# Minibinder variants against a DinB family protein from unclassified Thiobacillus

Target sequence: MIWAHSSSLCTVLCNHILLVDRLWIGRMTGHPCHFGSLDQALYRDFEQLRTQQRETDADLLLRVRALTARQLSRRIDYVSLMTGQPKSLQLGTLLTHVFHHQTHHRGQITTLLSQLGVDFGETDMVWMPDVN

Starting minibinder: MGLEDLSPEERELYDGLMKVIKEVLKNPNLSEAERIKQLRKKKREVVKELGYDSDDPDYRGSISFTIDHIVKAIMKNPEFQKRVVSQ

This is the structural model for those sequences.
């Protein structure tokens, strides 16, 4: 069993998802988050990561439900974390990025880790619902 | 909807990544530099094909970050290597 190594990898990946979600939400709201890198650890405790991810998901949904069609057409200016260069997107396009990234990234991690024999069940990743 | 699932097209891309990792692990004639070169080439192909939604560097960088960490874990962990080769 390789749980000790798997838990460390899972923690790194969960921190990454939370960080990127918050990066995009900060851009969307005009209150940018200042992270040093994509691999920055936000929390070391897995249950804290789970709580923070659930809170972040809920916050995003509330903000999206409050948006108007006019707001979706407004442009958002931000600075790329990877390149340091200025970028501009319509809010609607930015939201497409956020939701597609969440769905793809979670499926990517689940699929690849399962192929390595990491048995984390649905409650081992901070973003999986408890369906047992 | 309890599980995050990839589309068939996305799954095929990741199956291709795992196939190259397996080939690299099984070939005793590859130098470490040749292993890294083949893995980086395949990763770039996968990320490029997944970029159908955006050219944004932070978006693509996040996808690449995950691949980099999983590949790094495989290349450093003999139990992961055994799992990949036996598949």
């Amino acid at each position: 069993m390789i749980w000790a190594h798997s838990s460390s990898l899972c923690t790194v990946l969960c921190n990454h998802i939370l960080l990127v979600d918050r990066l995009w939400i900060g851009r969307m709201t005009g209150h940018p988050c200042h992270f040093g890198s994509l691999d920055q650890a936000l929390y070391r405790d897995f249950e804290q990561l789970r709580t923070q991810q659930r809170e972040t998901d809920a916050d995003l949904l509330l903000r999206v439900r409050a948006l108007t069609a006019r707001q979706l057409s407004r442009r958002i200016d931000y600075v790329s974390l990877m390149t340091g260069q200025p970028k501009s997107l319509q809010l609607g396009t930015l939201l497409t990025h956020v939701f597609h990234h969440q769905t793809h990234h979670r499926g990517q991690i689940t699929t690849l880790l399962s192929q390595l024999g990491v048995d984390f069940g649905e409650t081992d990743m901070v973003w999986m619902p408890d369906v047992n | 909807m309890g599980l995050e699932d990839l589309s068939p097209e996305e799954r095929e891309l990741y199956d291709g990544l795992m196939k190259v990792i397996k080939e690299v692990l099984k070939n005793p004639n590859l130098s470490e530099a040749e292993r890294i070169k083949q893995l980086r080439k395949k990763k770039r192909e996968v990320v490029k094909e997944l970029g159908y939604d955006s050219d944004d560097p932070d978006y693509r960088g996040s996808i690449s970050f995950t691949i980099d960490h999983i590949v790094k874990a495989i290349m450093k962990n003999p139990e992961f290597q055994k799992r990949v080769v036996s598949q």

All structures and effects described here come from computation, and none has been measured experimentally.

## E4K/L50M

Glu4, in the binder's N-terminal loop, lies against the target's Arg106 and Trp127, while Leu50 in helix 2 touches target His104. Replacing both is predicted to be harmless, and the starting design remains the current lead. Lys4 makes no lasting contact and Met50 still reaches His104, so the Glu4 contacts appear dispensable.

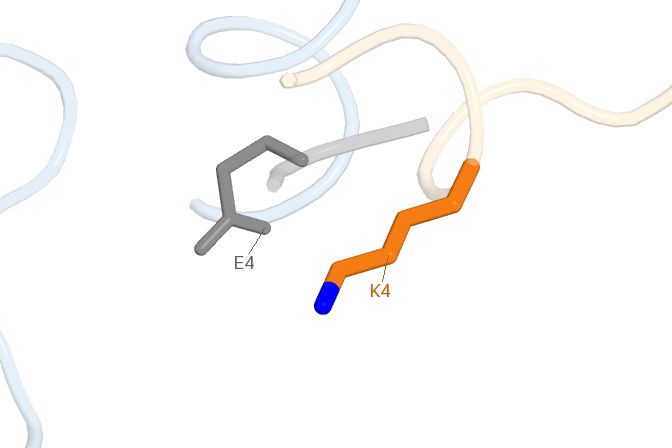
E4K, with the old binder superposed on the new pose and no target residue near enough to draw; close-ups show old side chains in gray, new ones in orange and target residues in blue. Here and below, any dashes link polar atoms that lie close in one sampled model; only those that persist from model to model count as bonds in the text.

## I74R

Ile74, in binder helix 3, rests on the target's Leu116. The arginine variant is a much poorer predicted binder and is dropped. Arg74 still touches Leu116 and hydrogen-bonds to the backbone of target Leu112, but the binder repositions and its Phe80 loses Leu116. A long, charged side chain probably fits badly on this leucine surface.

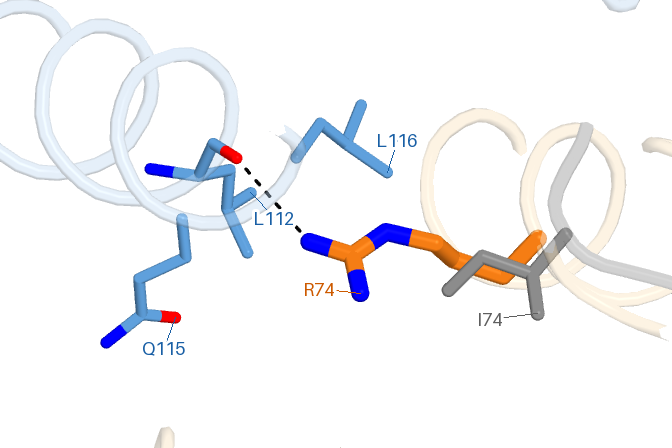
I74R with target Leu112, Gln115 and Leu116.

## Y59F

Tyr59, early in binder helix 3, sits among the target's His97, His100 and His101 and hydrogen-bonds to His100. Removing its hydroxyl is predicted to be helpful, and this variant becomes the current lead. Phe59 gives up His100, keeps His97 and His101, and gains target Trp24 and Val98. The ring can presumably settle into a more hydrophobic spot once it has no hydroxyl to satisfy.

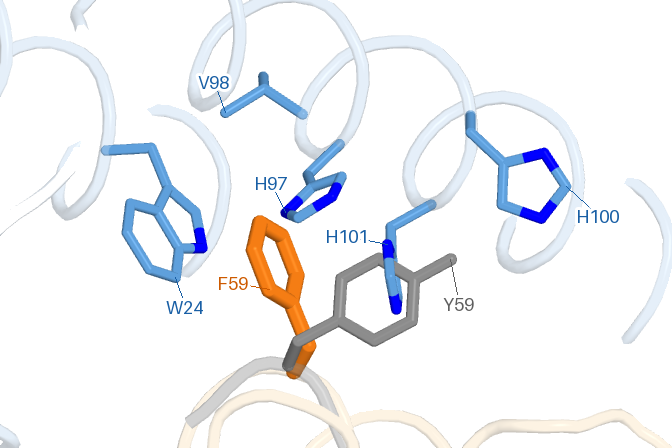
Y59F with target Trp24, His97, Val98, His100 and His101.

## T66V/H69Q

Both positions lie in binder helix 3. Thr66 touches the target's Leu13 and Gln108 and hydrogen-bonds to His105, while His69 touches target Val12. The double replacement gives a better predicted binder and joins Y59F in the current lead.

Val66 keeps Leu13 and Gln108 without the hydrogen bond, and Gln69 reaches both Val12 and Leu13. Valine has nearly the shape of threonine but is nonpolar, which may suit Leu13, and flexible glutamine may fit this patch more closely than a ring. Neither replacement can be credited separately.

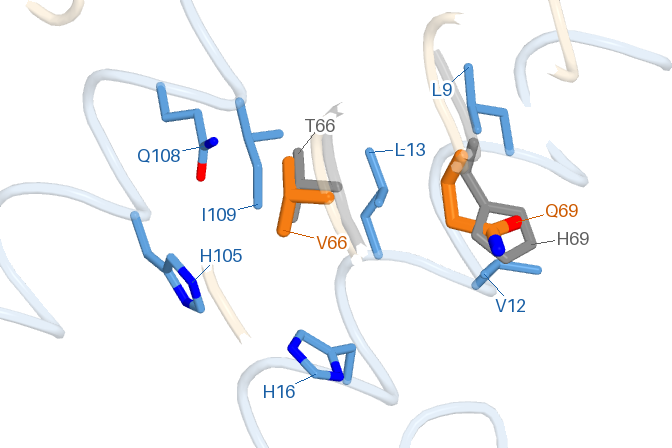
T66V/H69Q with target Leu9, Val12, Leu13, His16, His105, Gln108 and Ile109.

## F65W/I74M

On binder helix 3, Phe65 meets the target's His16, Leu38 and Asp39, and Ile74 meets Leu116. Together these replacements are predicted to be harmful, so the current lead stands. Both new side chains touch more of the target, Trp65 adding Val12 and Met74 adding Leu112 and Gln115. However, binder Asp15 loses its hydrogen bond to Gln115, and binder Ile70 leaves Leu116. The longer side chains may disturb their neighbors, though either could be responsible.

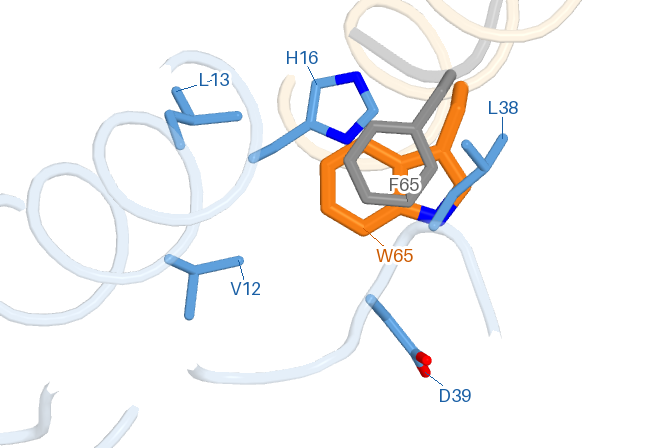
F65W with target Val12, Leu13, His16, Leu38 and Asp39.

## F65L

Here binder Phe65 alone changes, at its site against target His16, Leu38 and Asp39. Leucine makes a poorer predicted binder and is not kept. It has the same partners, so the contacts do little to explain the loss. Perhaps the flat phenyl ring fits this surface more snugly.

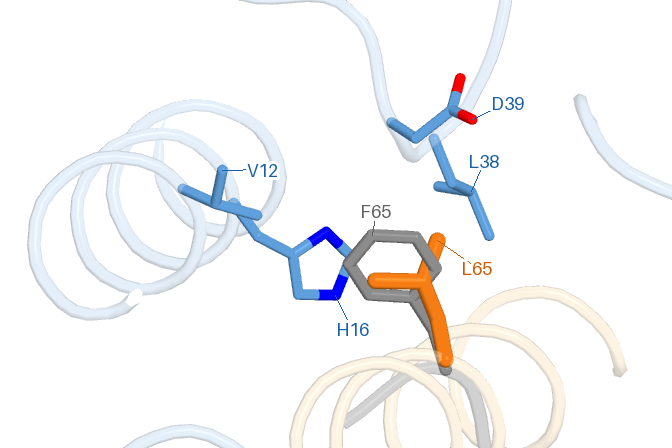
F65L with target Val12, His16, Leu38 and Asp39.

## D15M/Q87R

Asp15 in binder helix 1 hydrogen-bonds to target Gln115, and the binder's C-terminal Gln87 bonds to that residue's backbone. The pair is predicted to be harmless, leaving the current lead in place. Met15 lies against Gln115 without a hydrogen bond, while Arg87 keeps the backbone bond and adds close contact. The Asp15 bond therefore looks replaceable.

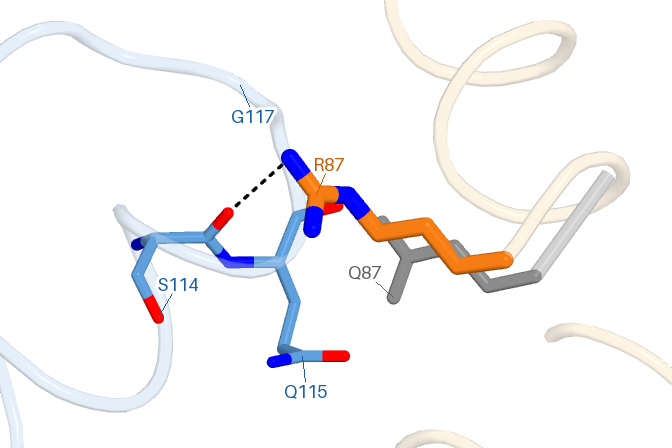
Q87R with target Ser114, Gln115 and Gly117.

## I74A

This replacement trims binder Ile74, the partner of target Leu116, to a methyl group. It is predicted to be very harmful and is discarded. Ala74 no longer holds onto the target, and the binder sits differently: in helix 1, Tyr14 loses target His104 and Met18 loses target Gln115. The hydrophobic contact at position 74 seems to help seat the whole binder.

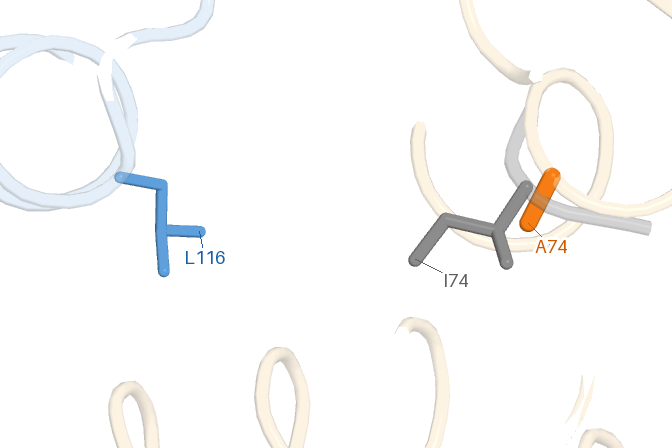
I74A with target Leu116.

## F59L

The current lead's Phe59 nestles against target Trp24, His97, Val98 and His101. Leucine here is predicted to be harmless, but brings no gain and is not adopted. Leu59 keeps those partners except Val98. With the earlier tyrosine result, this suggests that the site rewards a nonpolar side chain without requiring a ring.

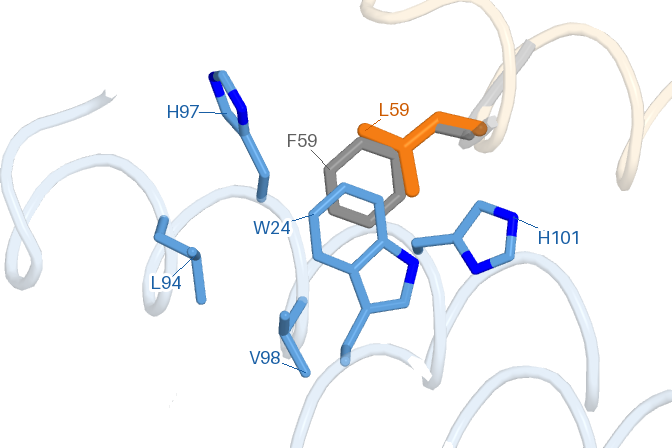
F59L with target Trp24, Leu94, His97, Val98 and His101.

## L3F

Leu3, in the binder's N-terminal loop, has no persistent partner on the target. The phenylalanine variant is a comparable predicted binder, and the current lead stays. Phe3 finds no lasting contact either, so its larger surface probably goes unused.

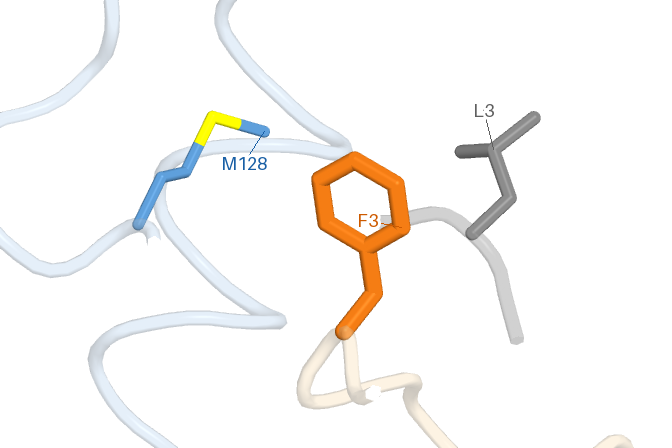
L3F with target Met128, the old binder superposed on the new pose.

## I74V

Binder Ile74, against target Leu116, is shortened by one carbon. The change is predicted to be harmless, and the current lead keeps isoleucine. Val74 still touches Leu116. Valine is also β-branched and hydrophobic, and apparently supplies the reach that alanine lacks without the length or charge of arginine.

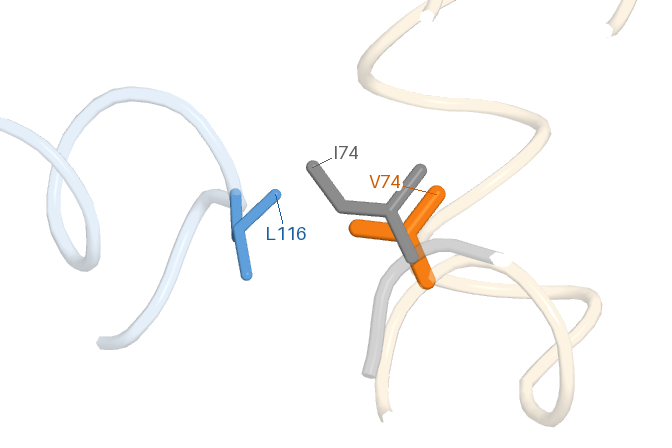
I74V with target Leu116.

## D15F/E79L

Binder Asp15 hydrogen-bonds to target Gln115, and Glu79 in binder helix 4 touches target Ile2. Making both hydrophobic leaves predicted binding about the same, and neither is carried forward. Phe15 leans on Gln115, whereas Leu79 has no stable contact. Neither acidic side chain appears essential.

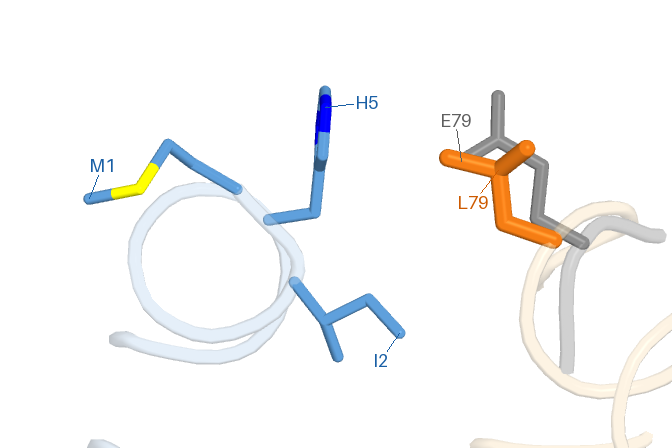
E79L with target Met1, Ile2 and His5.

## Y52L/I63Y

Tyr52, in the loop before binder helix 3, touches target His100 and His104. Ile63, within that helix, touches target His101, His104 and His105, and its backbone hydrogen-bonds to Gln108. This variant is predicted to be harmless and does not displace the current lead. Leu52 keeps only His104, while Tyr63 preserves all of isoleucine's contacts. There seems to be room for a ring along these histidines, with no evident reward.

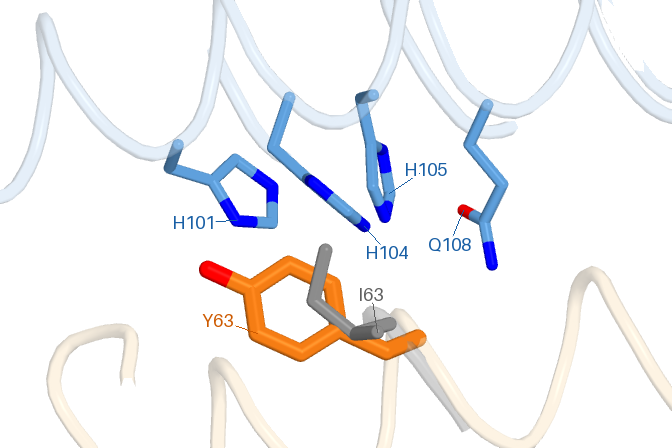
I63Y with target His101, His104, His105 and Gln108.

## I63V

Binder Ile63, lying across target His101, His104 and His105, now becomes smaller. Valine is predicted to be harmless, and the current lead is unchanged. Val63 loses the histidine contacts but keeps the backbone bond to target Gln108, and binder Phe59 picks up His104. Side-chain size appears to matter little here.

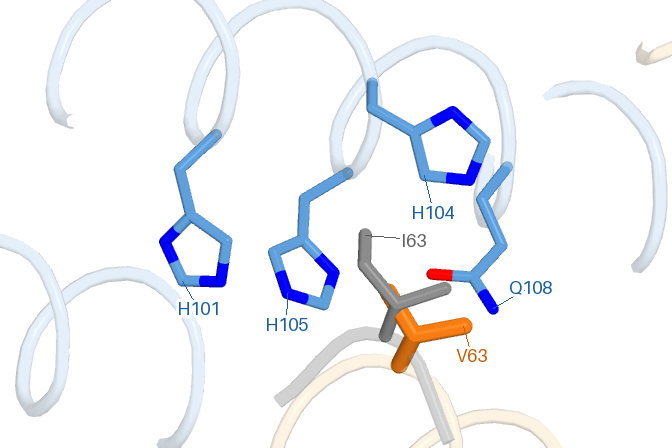
I63V with target His101, His104, His105 and Gln108.

## Y52L/I74Y

Binder Tyr52 touches target His100 and His104, and binder Ile74 touches Leu116. Replacing them together yields a poorer predicted binder, which is set aside. Leu52 keeps only His100. Tyr74 extends past Leu116 to target Asp119 and Phe120, hydrogen-bonding to Asp119, but binder Asp15 and Met18 lose their hold on target Gln115, and Met18 also leaves Leu112.

Since Y52L was tolerated alongside I63Y, Tyr74 is the likelier cause, although it is not tested alone. Its bulk may push helix 1 away from the target.

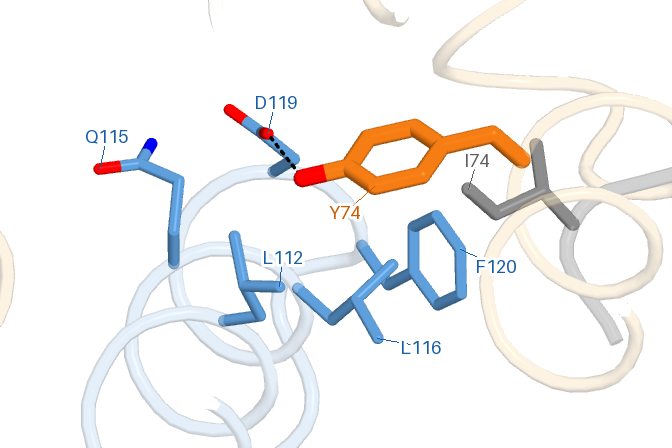
I74Y with target Leu112, Gln115, Leu116, Asp119 and Phe120.

## E10Q

Glu10 in binder helix 1 rests against target His104 and hydrogen-bonds to it. The amide is predicted to be harmless, and the current lead retains glutamate. Gln10 stays in contact without the hydrogen bond, suggesting that neither the bond nor the charge contributes much.

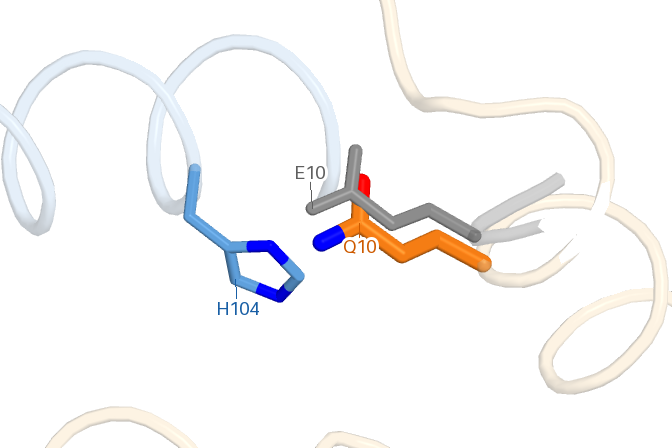
E10Q with target His104.

## L3H/V66Y

Binder Leu3 has no regular target contact, while Val66 sits against target Leu13 and Gln108. The combination is predicted to be strongly harmful and is rejected. His3 only grazes target Thr103. Tyr66 keeps valine's partners and adds His105 and Ile109, hydrogen-bonding to their backbones, yet binder Leu6 loses target Thr111, and binder Asp15 and Met18 lose Gln115.

Position 3 tolerated phenylalanine, so suspicion falls on Tyr66, though the pair does not prove it. A large ring in this central position could wedge the surfaces apart.

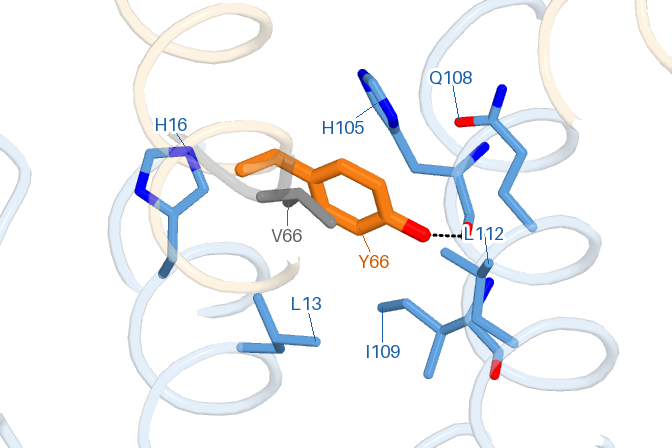
V66Y with target Leu13, His16, His105, Gln108, Ile109 and Leu112.

## The final design

The best design is Y59F/T66V/H69Q, a much better predicted binder than the starting sequence, with a confidently modelled interface.

Final sequence: MGLEDLSPEERELYDGLMKVIKEVLKNPNLSEAERIKQLRKKKREVVKELGYDSDDPDFRGSISFVIDQIVKAIMKNPEFQKRVVSQ

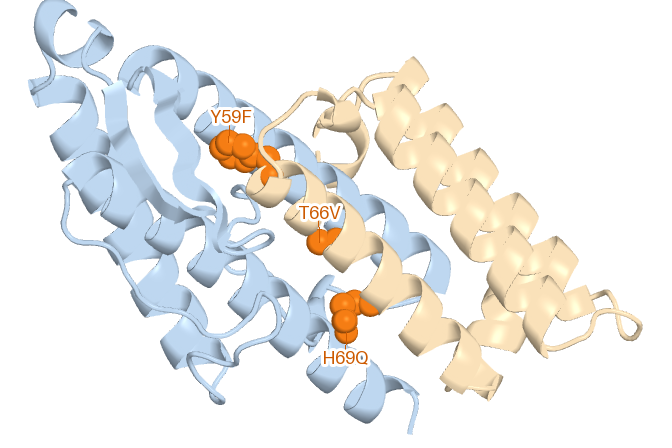
The final complex, with the target in pale blue, the binder in pale orange and the side chains that differ from the start as orange spheres.

## What this target wants from a binder

The predictions favor a binder whose helix 3 carries the interface with closely fitted, mostly nonpolar side chains. Position 59 does best with phenylalanine or leucine near target Trp24, His97 and His101. Position 65 prefers phenylalanine to leucine against His16, Leu38 and Asp39. Val66 and Gln69 are favored as a pair around target Val12 and Leu13, and position 74 needs a compact hydrophobe, isoleucine or valine, against Leu116.

The modelled interface also includes a salt bridge from binder Asp58 to target Arg27, and hydrogen bonds from binder Ser62 to His16, His101 and His105 and from binder Tyr14 to His104 and Gln108. These residues were never replaced, so their importance is untested. Binder positions 3, 4, 10, 15, 50, 52, 63, 79 and 87 each accept some change with no predicted gain.

The predictions argue against a tyrosine at 59, leucine at 65, and alanine or arginine at 74. Less certainly, because the evidence comes from paired replacements, they disfavor added bulk at 65, 66 and 74. Those larger side chains gain contacts of their own while helix 1 loses its hold near target Gln115, so a replacement is best judged by its effect on the whole interface.